Q: What is the target, and where does the binder sit?

A: It is precorrin-2 dehydrogenase from Eubacteriales. A nanobody is modelled against a mostly helical site that mixes charged and hydrophobic side chains. All structures and outcomes here are computed, not measured.

Q: Here are the sequences, numbered sequentially rather than by an antibody scheme.

Target: MKKPHFPLFIDLSGKKTVVIGGGAIASRRVDTLLLFCENIEVIAPDVTEELQCLAAGGRIRWVADTYREEYLEGAFLVLAATGCPDCNEEVVRACRAKGILVNAVHRKELCDFYFPAVAVQGSLVAALTASGMNHKMARQAREEVAKVLERLDEGV

Starting nanobody: QVQLVESGGGLVQAGGSLRLSCAASRYVSLLVIWAWFRRAPGKEREFVAAIKAINGITYYADSVKGRFTISRDHAKNTVSLQMNSLRPEDTAVYYCAISLNLSGGLEEEEFNYWGQGTRVTVSA

Predicted starting complex, target first:
């Protein structure tokens, strides 16, 4: 039986996160990341309106360009979140050659870590994964866990 | 469970302004969407405005853009709707709602917690 990935809570403050891609998945990842870090750079020729607003407000940096390997410089963590599987594989190979932690969307085999579905209530942080197998299940589980955390924060 | 209580409704003349407020009974995570919906007499409940708490990005129905402003006060655990240049067609019961699903749409089915509503009447 293959063992699951070990979950860790990592301090991302002061560390650079690079997101390659600017679509809906990239936007959702950035929303979660904003709770945990401020040094977020998004590399994509075009991005969603939400990401445009975040960049205009200084909450993230947007590099309006296609991926190039030099954009990985200084990254602690990389999300390969383009709609192009071949592009995501290229990002993964470059990250591994440089020793950078990388997650590739829709390709669990290429991931050093899974990007979790996160619920936060006060000091409680819960992170969930279906180990890359069922994103709908992970999302639904996150919503139920969020309700549980809310109840615990209320009743005690 | 989070309980939502709206306030600030009332009777106002066309062209006037009104500010609605919605208070949550307890702390609400930044990983939520706050929204206002409304139900006019004889009609289905419709989306008015939303704010994504984590990033502050706002959304408006076309019928209210430029007239209504949604804002959030995280420290007070509240959301407000400033309604300017009110028209008789803005007459409705206004509902505050919270969605736990940041990736969902803004349809009412995506929202988990609802207030009881506050009535707004705009006289001609």
């Amino acid at each position: 039986m293959k063992k699951p990935h070990f979950p860790l809570f990592i301090d991302l403050s002061g560390k650079k996160t690079v997101v390659i891609g600017g679509g809906a998945i990239a936007s959702r990842r950035v929303d979660t990341l904003l709770l945990f870090c401020e040094n977020i750079e998004v590399i994509a020729p075009d991005v969603t309106e939400e990401l445009q607003c975040l960049a205009a407000g200084g909450r993230i940096r947007w590099v309006a360009d296609t991926y190039r390997e030099e954009y990985l410089e200084g990254a602690f963590l990389v999300l390969a979140a383009t709609g192009c599987p071949d592009c995501n594989e290229e990002v993964v190979r470059a990250c591994r050659a440089k020793g950078i932690l990388v997650n590739a969307v829709h390709r669990k085999e290429l991931c050093d870590f899974y990007f979790p579905a996160v619920a936060v209530q006060g000091s409680l942080v819960a992170a969930l994964t279906a180990s890359g197998m069922n994103h709908k299940m992970a999302r639904q589980a996150r919503e139920e866990v969020a309700k549980v955390l809310e109840r615990l924060d209320e009743g005690v | 469970q989070v309980q939502l209580v709206e306030s600030g409704g009332g009777l106002v003349q066309a062209g006037g302004s009104l500010r609605l407020s919605c208070a949550a009974s307890r702390y609400v995570s930044l990983l939520v969407i706050w929204a206002w919906f409304r139900r006019a007499p004889g009609k289905e409940r419709e989306f008015v405005a939303a704010i994504k708490a984590i990033n502050g990005i706002t959304y408006y129905a076309d019928s209210v853009k430029g007239r209504f402003t949604i804002s959030r006060d995280h420290a007070k655990n509240t959301v407000s709707l400033q309604m300017n240049s009110l028209r008789p067609e803005d007459t409705a019961v206004y509902y505050c709602a919270i969605s736990l699903n940041l990736s969902g749409g803004l349809e009412e089915e995506e929202f988990n917690y609802w207030g009881q509503g506050t009535r707004v009447t705009v006289s001609a």

What do the binder edits R26L and L100D do?

A: Arg26 in CDR1 salt-bridges target Glu154, while Leu100 in CDR3 rests against target Lys147. The variant is predicted to bind far worse. No reliable pose emerges, so lost charge pairing and packing are only possible causes.

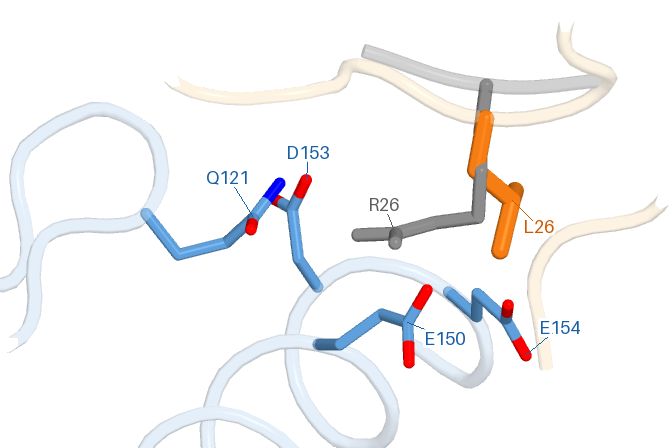
R26L laid onto the earlier pose, with the old side chain gray, the new one orange, and target residues including Glu150 and Glu154 blue. Dashes in these pictures mark polar contacts in a single prediction; the text follows the consensus of the predictions, so the two can differ.

Q: What about S103H?

A: Ser103 in CDR3 touches target Arg28. The edit is expected to help and gives the current lead. Histidine keeps that contact and adds packing and a hydrogen bond to target Asp31, probably outweighing some packing lost in CDR2.

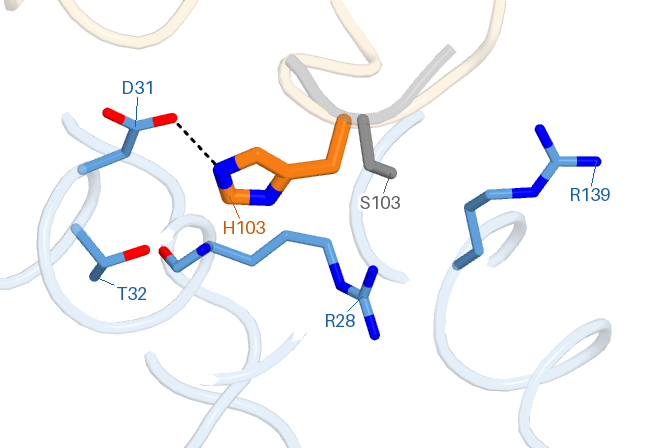
S103H beside target Arg28 and Asp31.

Q: And R26H with L102K?

A: Arg26 pairs with target Glu154, and Leu102 in CDR3 grazes target Asp31. This is a much poorer predicted binder. It has no dependable pose, and neither edit can be blamed alone.

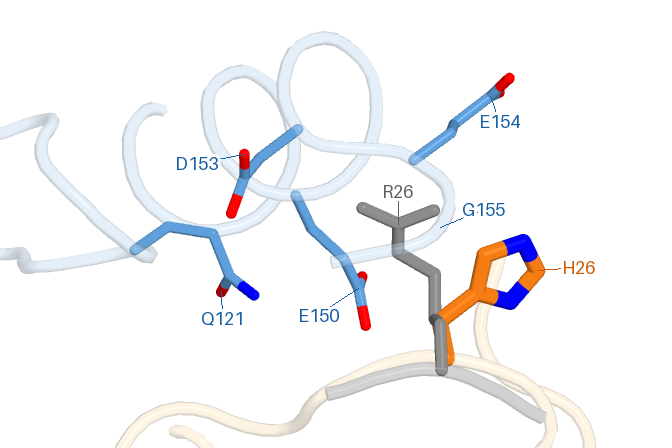
R26H near target Glu150 and Glu154.

Q: How do S99L and L102I fare?

A: In CDR3, Ser99 has no steady target contact, and Leu102 only brushes target Asp31. The pair is predicted to bind better, and both edits carry forward. Their contacts stay the same and do not explain the gain, though binder Ile54 regains packing against target Asp31.

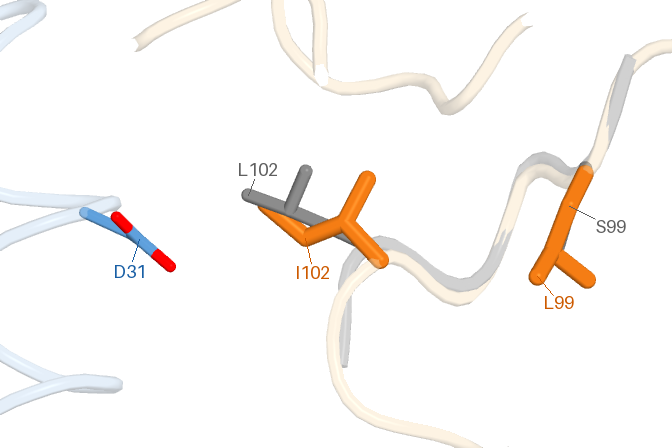
L102I and S99L with target Asp31.

Q: What happens with N101D and H103N?

A: Asn101 in CDR3 skims target Arg139 and Arg142, while His103 hydrogen-bonds to target Asp31. Together the edits are expected to hurt. Asp101 gains a salt bridge to target Arg139, but Asn103 keeps only target Arg28, and losing Asp31 may cost more.

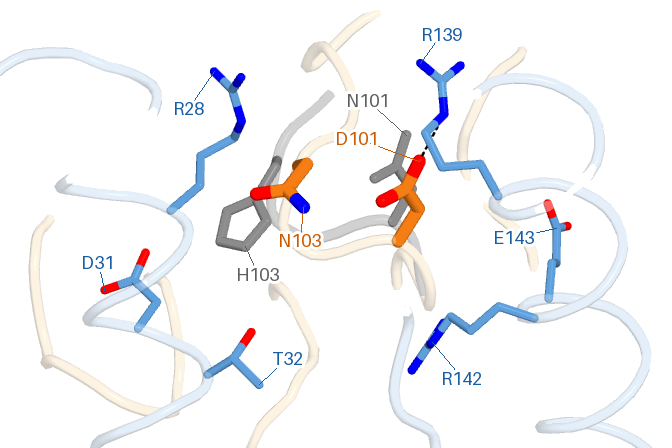
H103N and N101D among target Arg28, Asp31 and Arg139.

Q: And I54V with N101D?

A: Ile54 in CDR2 lies against target Asp31, Leu34 and Leu35, and Asn101 hardly reaches target Arg139 and Arg142. This better predicted binder becomes the current lead. Val54 keeps target Asp31 and Leu35, and Asp101 bridges to target Arg139. Neither edit is isolated, but the result suggests H103N was the previous round's liability.

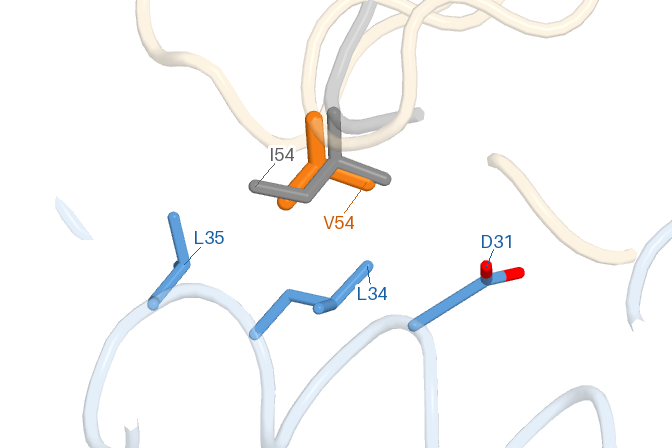
I54V beside target Asp31, Leu34 and Leu35.

Q: What does L31I do?

A: Binder Leu31 in CDR1 nestles against target Leu35 and Val118. The edit is expected to hurt badly. Isoleucine keeps both and adds target Ala119 and Val120, so the contacts do not explain it. Branching nearer the backbone may fit this hydrophobic patch poorly.

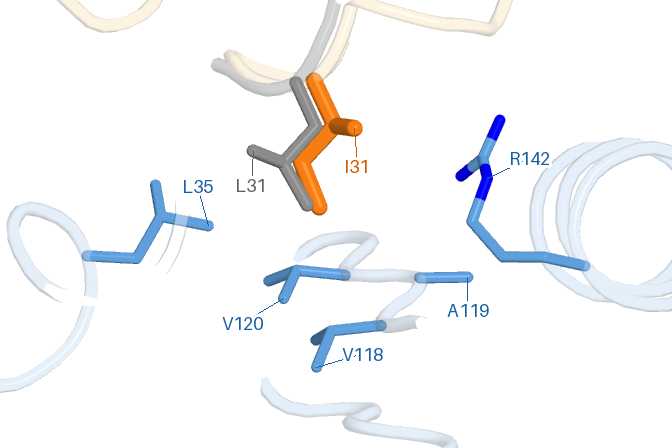
L31I among target Leu35, Val118, Ala119 and Val120.

Q: How about V54R?

A: Val54 sits against target Asp31 and Leu35. With arginine, the design is predicted to bind much worse. No trustworthy pose results; a long, charged side chain may not fit where valine and isoleucine do.

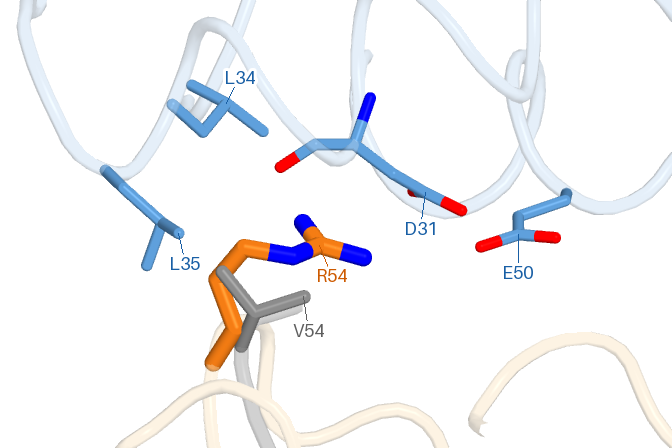
V54R near target Asp31, Leu34 and Leu35.

Q: What of R26E with L100Q?

A: Arg26 now hydrogen-bonds to the backbone of target Asp153, and Leu100 lies along target Glu143 and Lys147. The result is a far poorer predicted binder. Its placement is uncertain, but glutamate could be repelled by this acidic stretch, and glutamine gives up hydrophobic character.

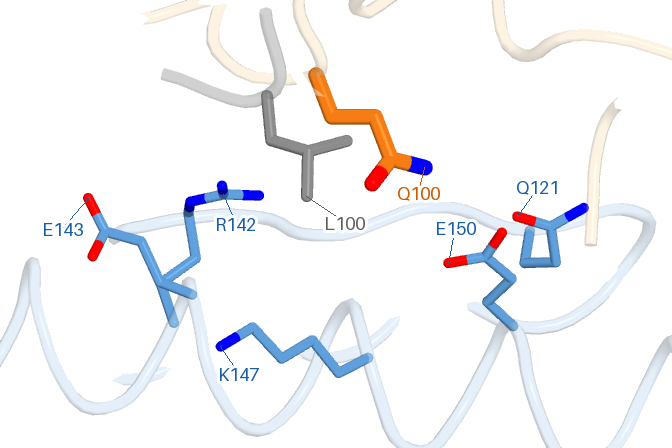
L100Q near target Arg142, Glu143 and Lys147.

Q: And N55T?

A: Asn55 in CDR2 hydrogen-bonds to target Asp31. The edit is expected to help and joins the current lead. Threonine instead meets target Leu54, and the backbone of binder Val54 gains a hydrogen bond to target Arg59. Threonine's methyl group plausibly suits the nonpolar neighbour.

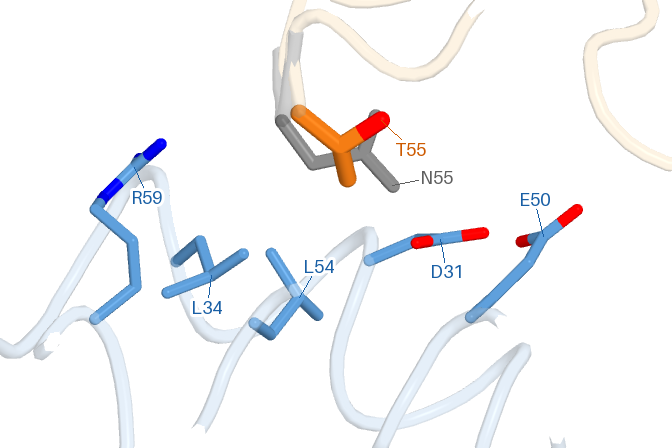
N55T with target Asp31, Leu54 and Arg59.

Q: What about T55Y?

A: Thr55 leans on target Leu54. Tyrosine makes a much poorer predicted binder. The complex cannot be placed confidently, perhaps because the ring is too bulky here.

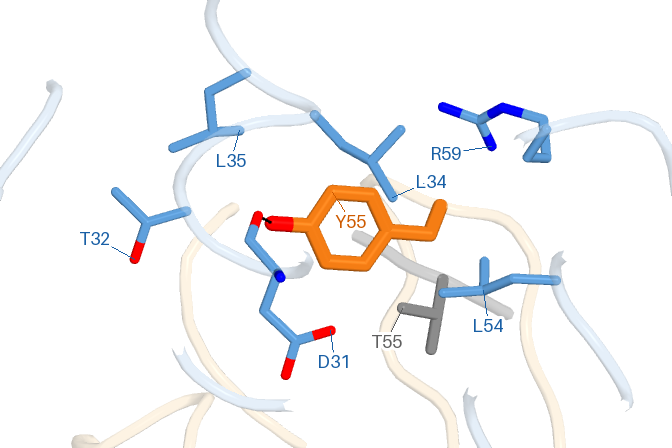
T55Y near target Leu34, Leu54 and Arg59.

Q: How does D101Q fare?

A: In the current lead, Asp101 only grazes target Arg139 and Arg142. The variant is predicted to bind worse. Glutamine adds hydrogen bonds to target Glu143 and the Arg139 backbone, so contacts alone do not account for this. A negative charge near the arginines may matter more.

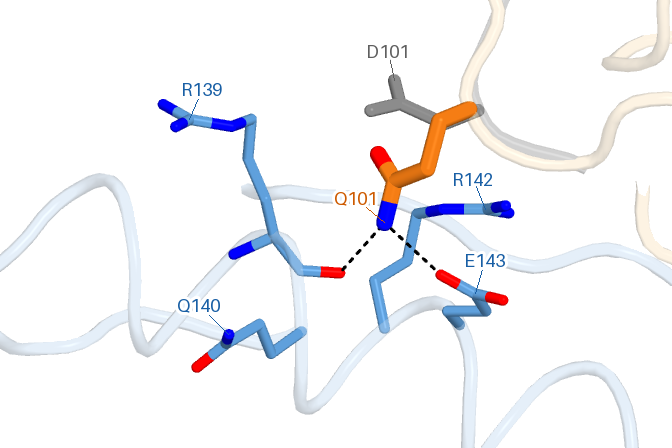
D101Q beside target Arg139, Arg142 and Glu143.

Q: And Y59H with Y113L?

A: Tyr59 in CDR2 hydrogen-bonds to target Glu50, as Tyr113 in CDR3 does to target Glu150. Replacing both is expected to hurt greatly. The new residues scarcely reach those glutamates. Losing the hydroxyl donors is the likely cause, though each one's share is unknown.

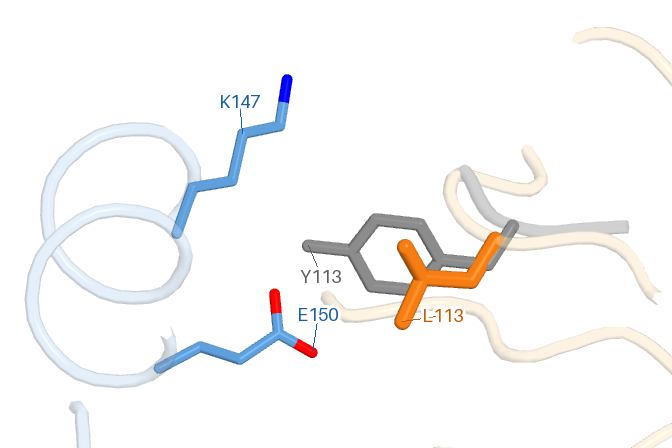
Y113L near target Lys147 and Glu150.

Q: What do H103D and E107G do?

A: His103 contacts target Arg28 and Asp31, while Glu107, also in CDR3, has no steady target partner. This is a poorer predicted binder. Asp103 keeps target Arg28 but trades the hydrogen bond for a like charge beside Asp31. Repulsion is plausible, although glycine could also loosen the loop.

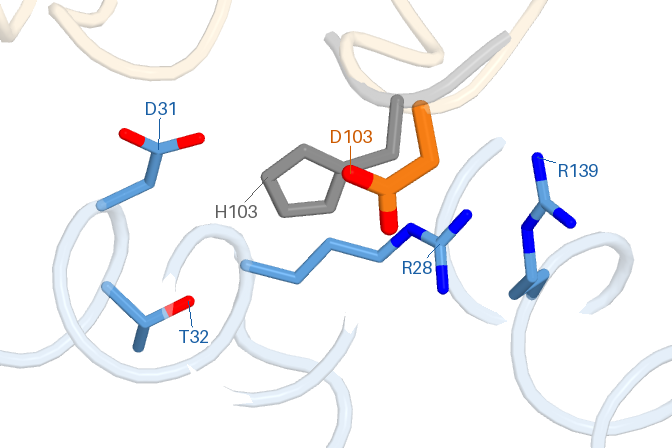
H103D beside target Arg28 and Asp31.

Q: What about D101W?

A: Asp101 lightly touches target Arg139 and Arg142. Tryptophan is expected to hurt severely. It settles against target Arg139, while binder Leu100 loses target Glu143, suggesting that its bulk disturbs the loop as the negative charge disappears.

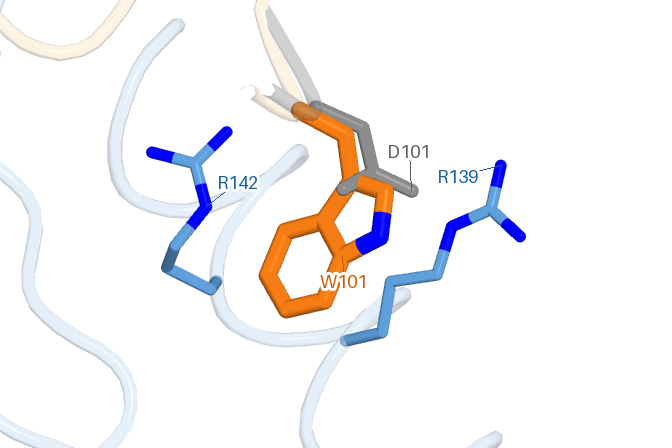
D101W with target Arg139 and Arg142.

Q: And D101K?

A: Again, Asp101 starts at the edge of those two target arginines. The lysine variant is predicted to bind far worse. It salt-bridges target Glu143, but binder Leu100 and Asn112 lose their contacts with that glutamate. These losses and a positive charge near arginines may outweigh gains elsewhere.

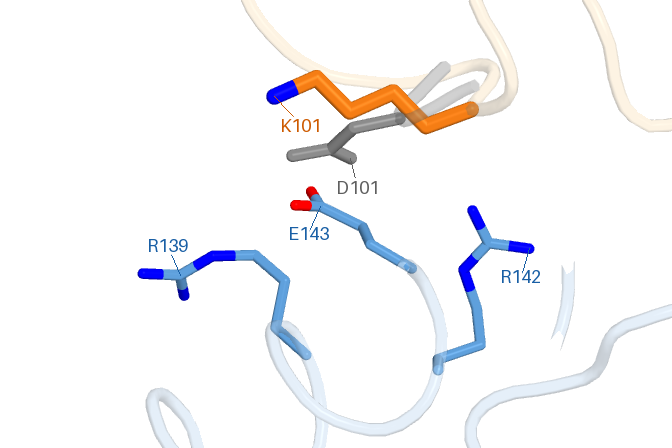
D101K among target Arg139, Arg142 and Glu143.

Q: How do L30W and D101Y fare?

A: Leu30 in CDR1 touches target Leu35, and Asp101 skirts the same target arginines. The pair gives a much poorer predicted binder. Trp30 keeps target Leu35 and Tyr101 meets target Arg139 and Glu143, but binder Leu100 and Asn112 again lose Glu143. Bulk at either position could be responsible.

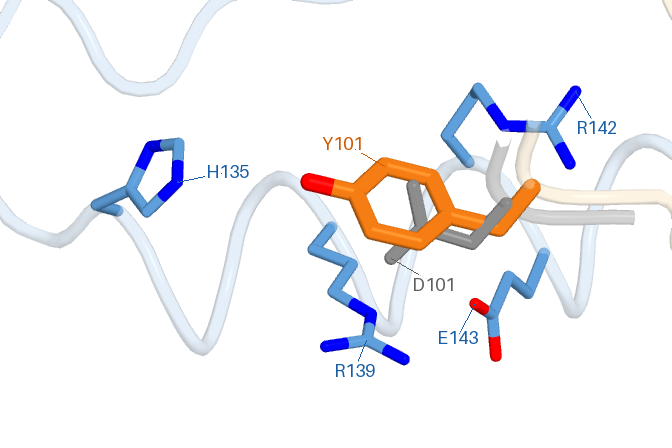
D101Y near target Arg139, Arg142 and Glu143.

Q: Which design comes out best overall?

A: The one carrying I54V, N55T, S99L, N101D, L102I and S103H. It is predicted to bind far better than the start, with moderate confidence in the modelled interface.

Its sequence: QVQLVESGGGLVQAGGSLRLSCAASRYVSLLVIWAWFRRAPGKEREFVAAIKAVTGITYYADSVKGRFTISRDHAKNTVSLQMNSLRPEDTAVYYCAILLDIHGGLEEEEFNYWGQGTRVTVSA

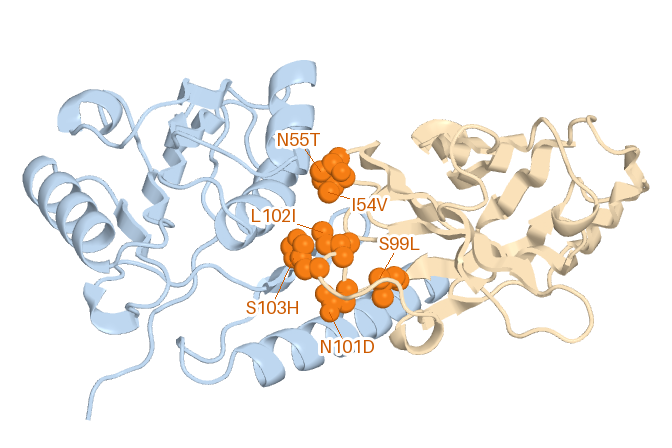
The whole final complex, with the target pale blue, the binder pale orange, and side chains that differ from the start as orange spheres.

Q: So what does this target want from a binder?

A: The predictions favor compact hydrophobic contacts alongside partners for the target's acidic residues. Binder Leu30, Leu31 and Val54 gather around target Leu35, Thr55 meets target Leu54, and Leu100 lies along target Glu143 and Lys147.

On the polar side, binder His103 hydrogen-bonds to target Asp31, Lys52 bridges target Asp31 and Glu50, and Tyr59 and Tyr113 bond to target Glu50 and Glu150, respectively. Binder Arg26 sits by target Glu154. Support for Arg26, Leu100 and the tyrosines comes from paired edits, and for Lys52 from the structure alone. At binder position 101, near the target arginines, small, acidic aspartate is preferred.

In the binder, the predictions argue against isoleucine at 31, arginine at 54, tyrosine at 55, larger or positive residues at 101, and probably an acid at 103. Shape and local charge appear to matter more than simply adding contacts.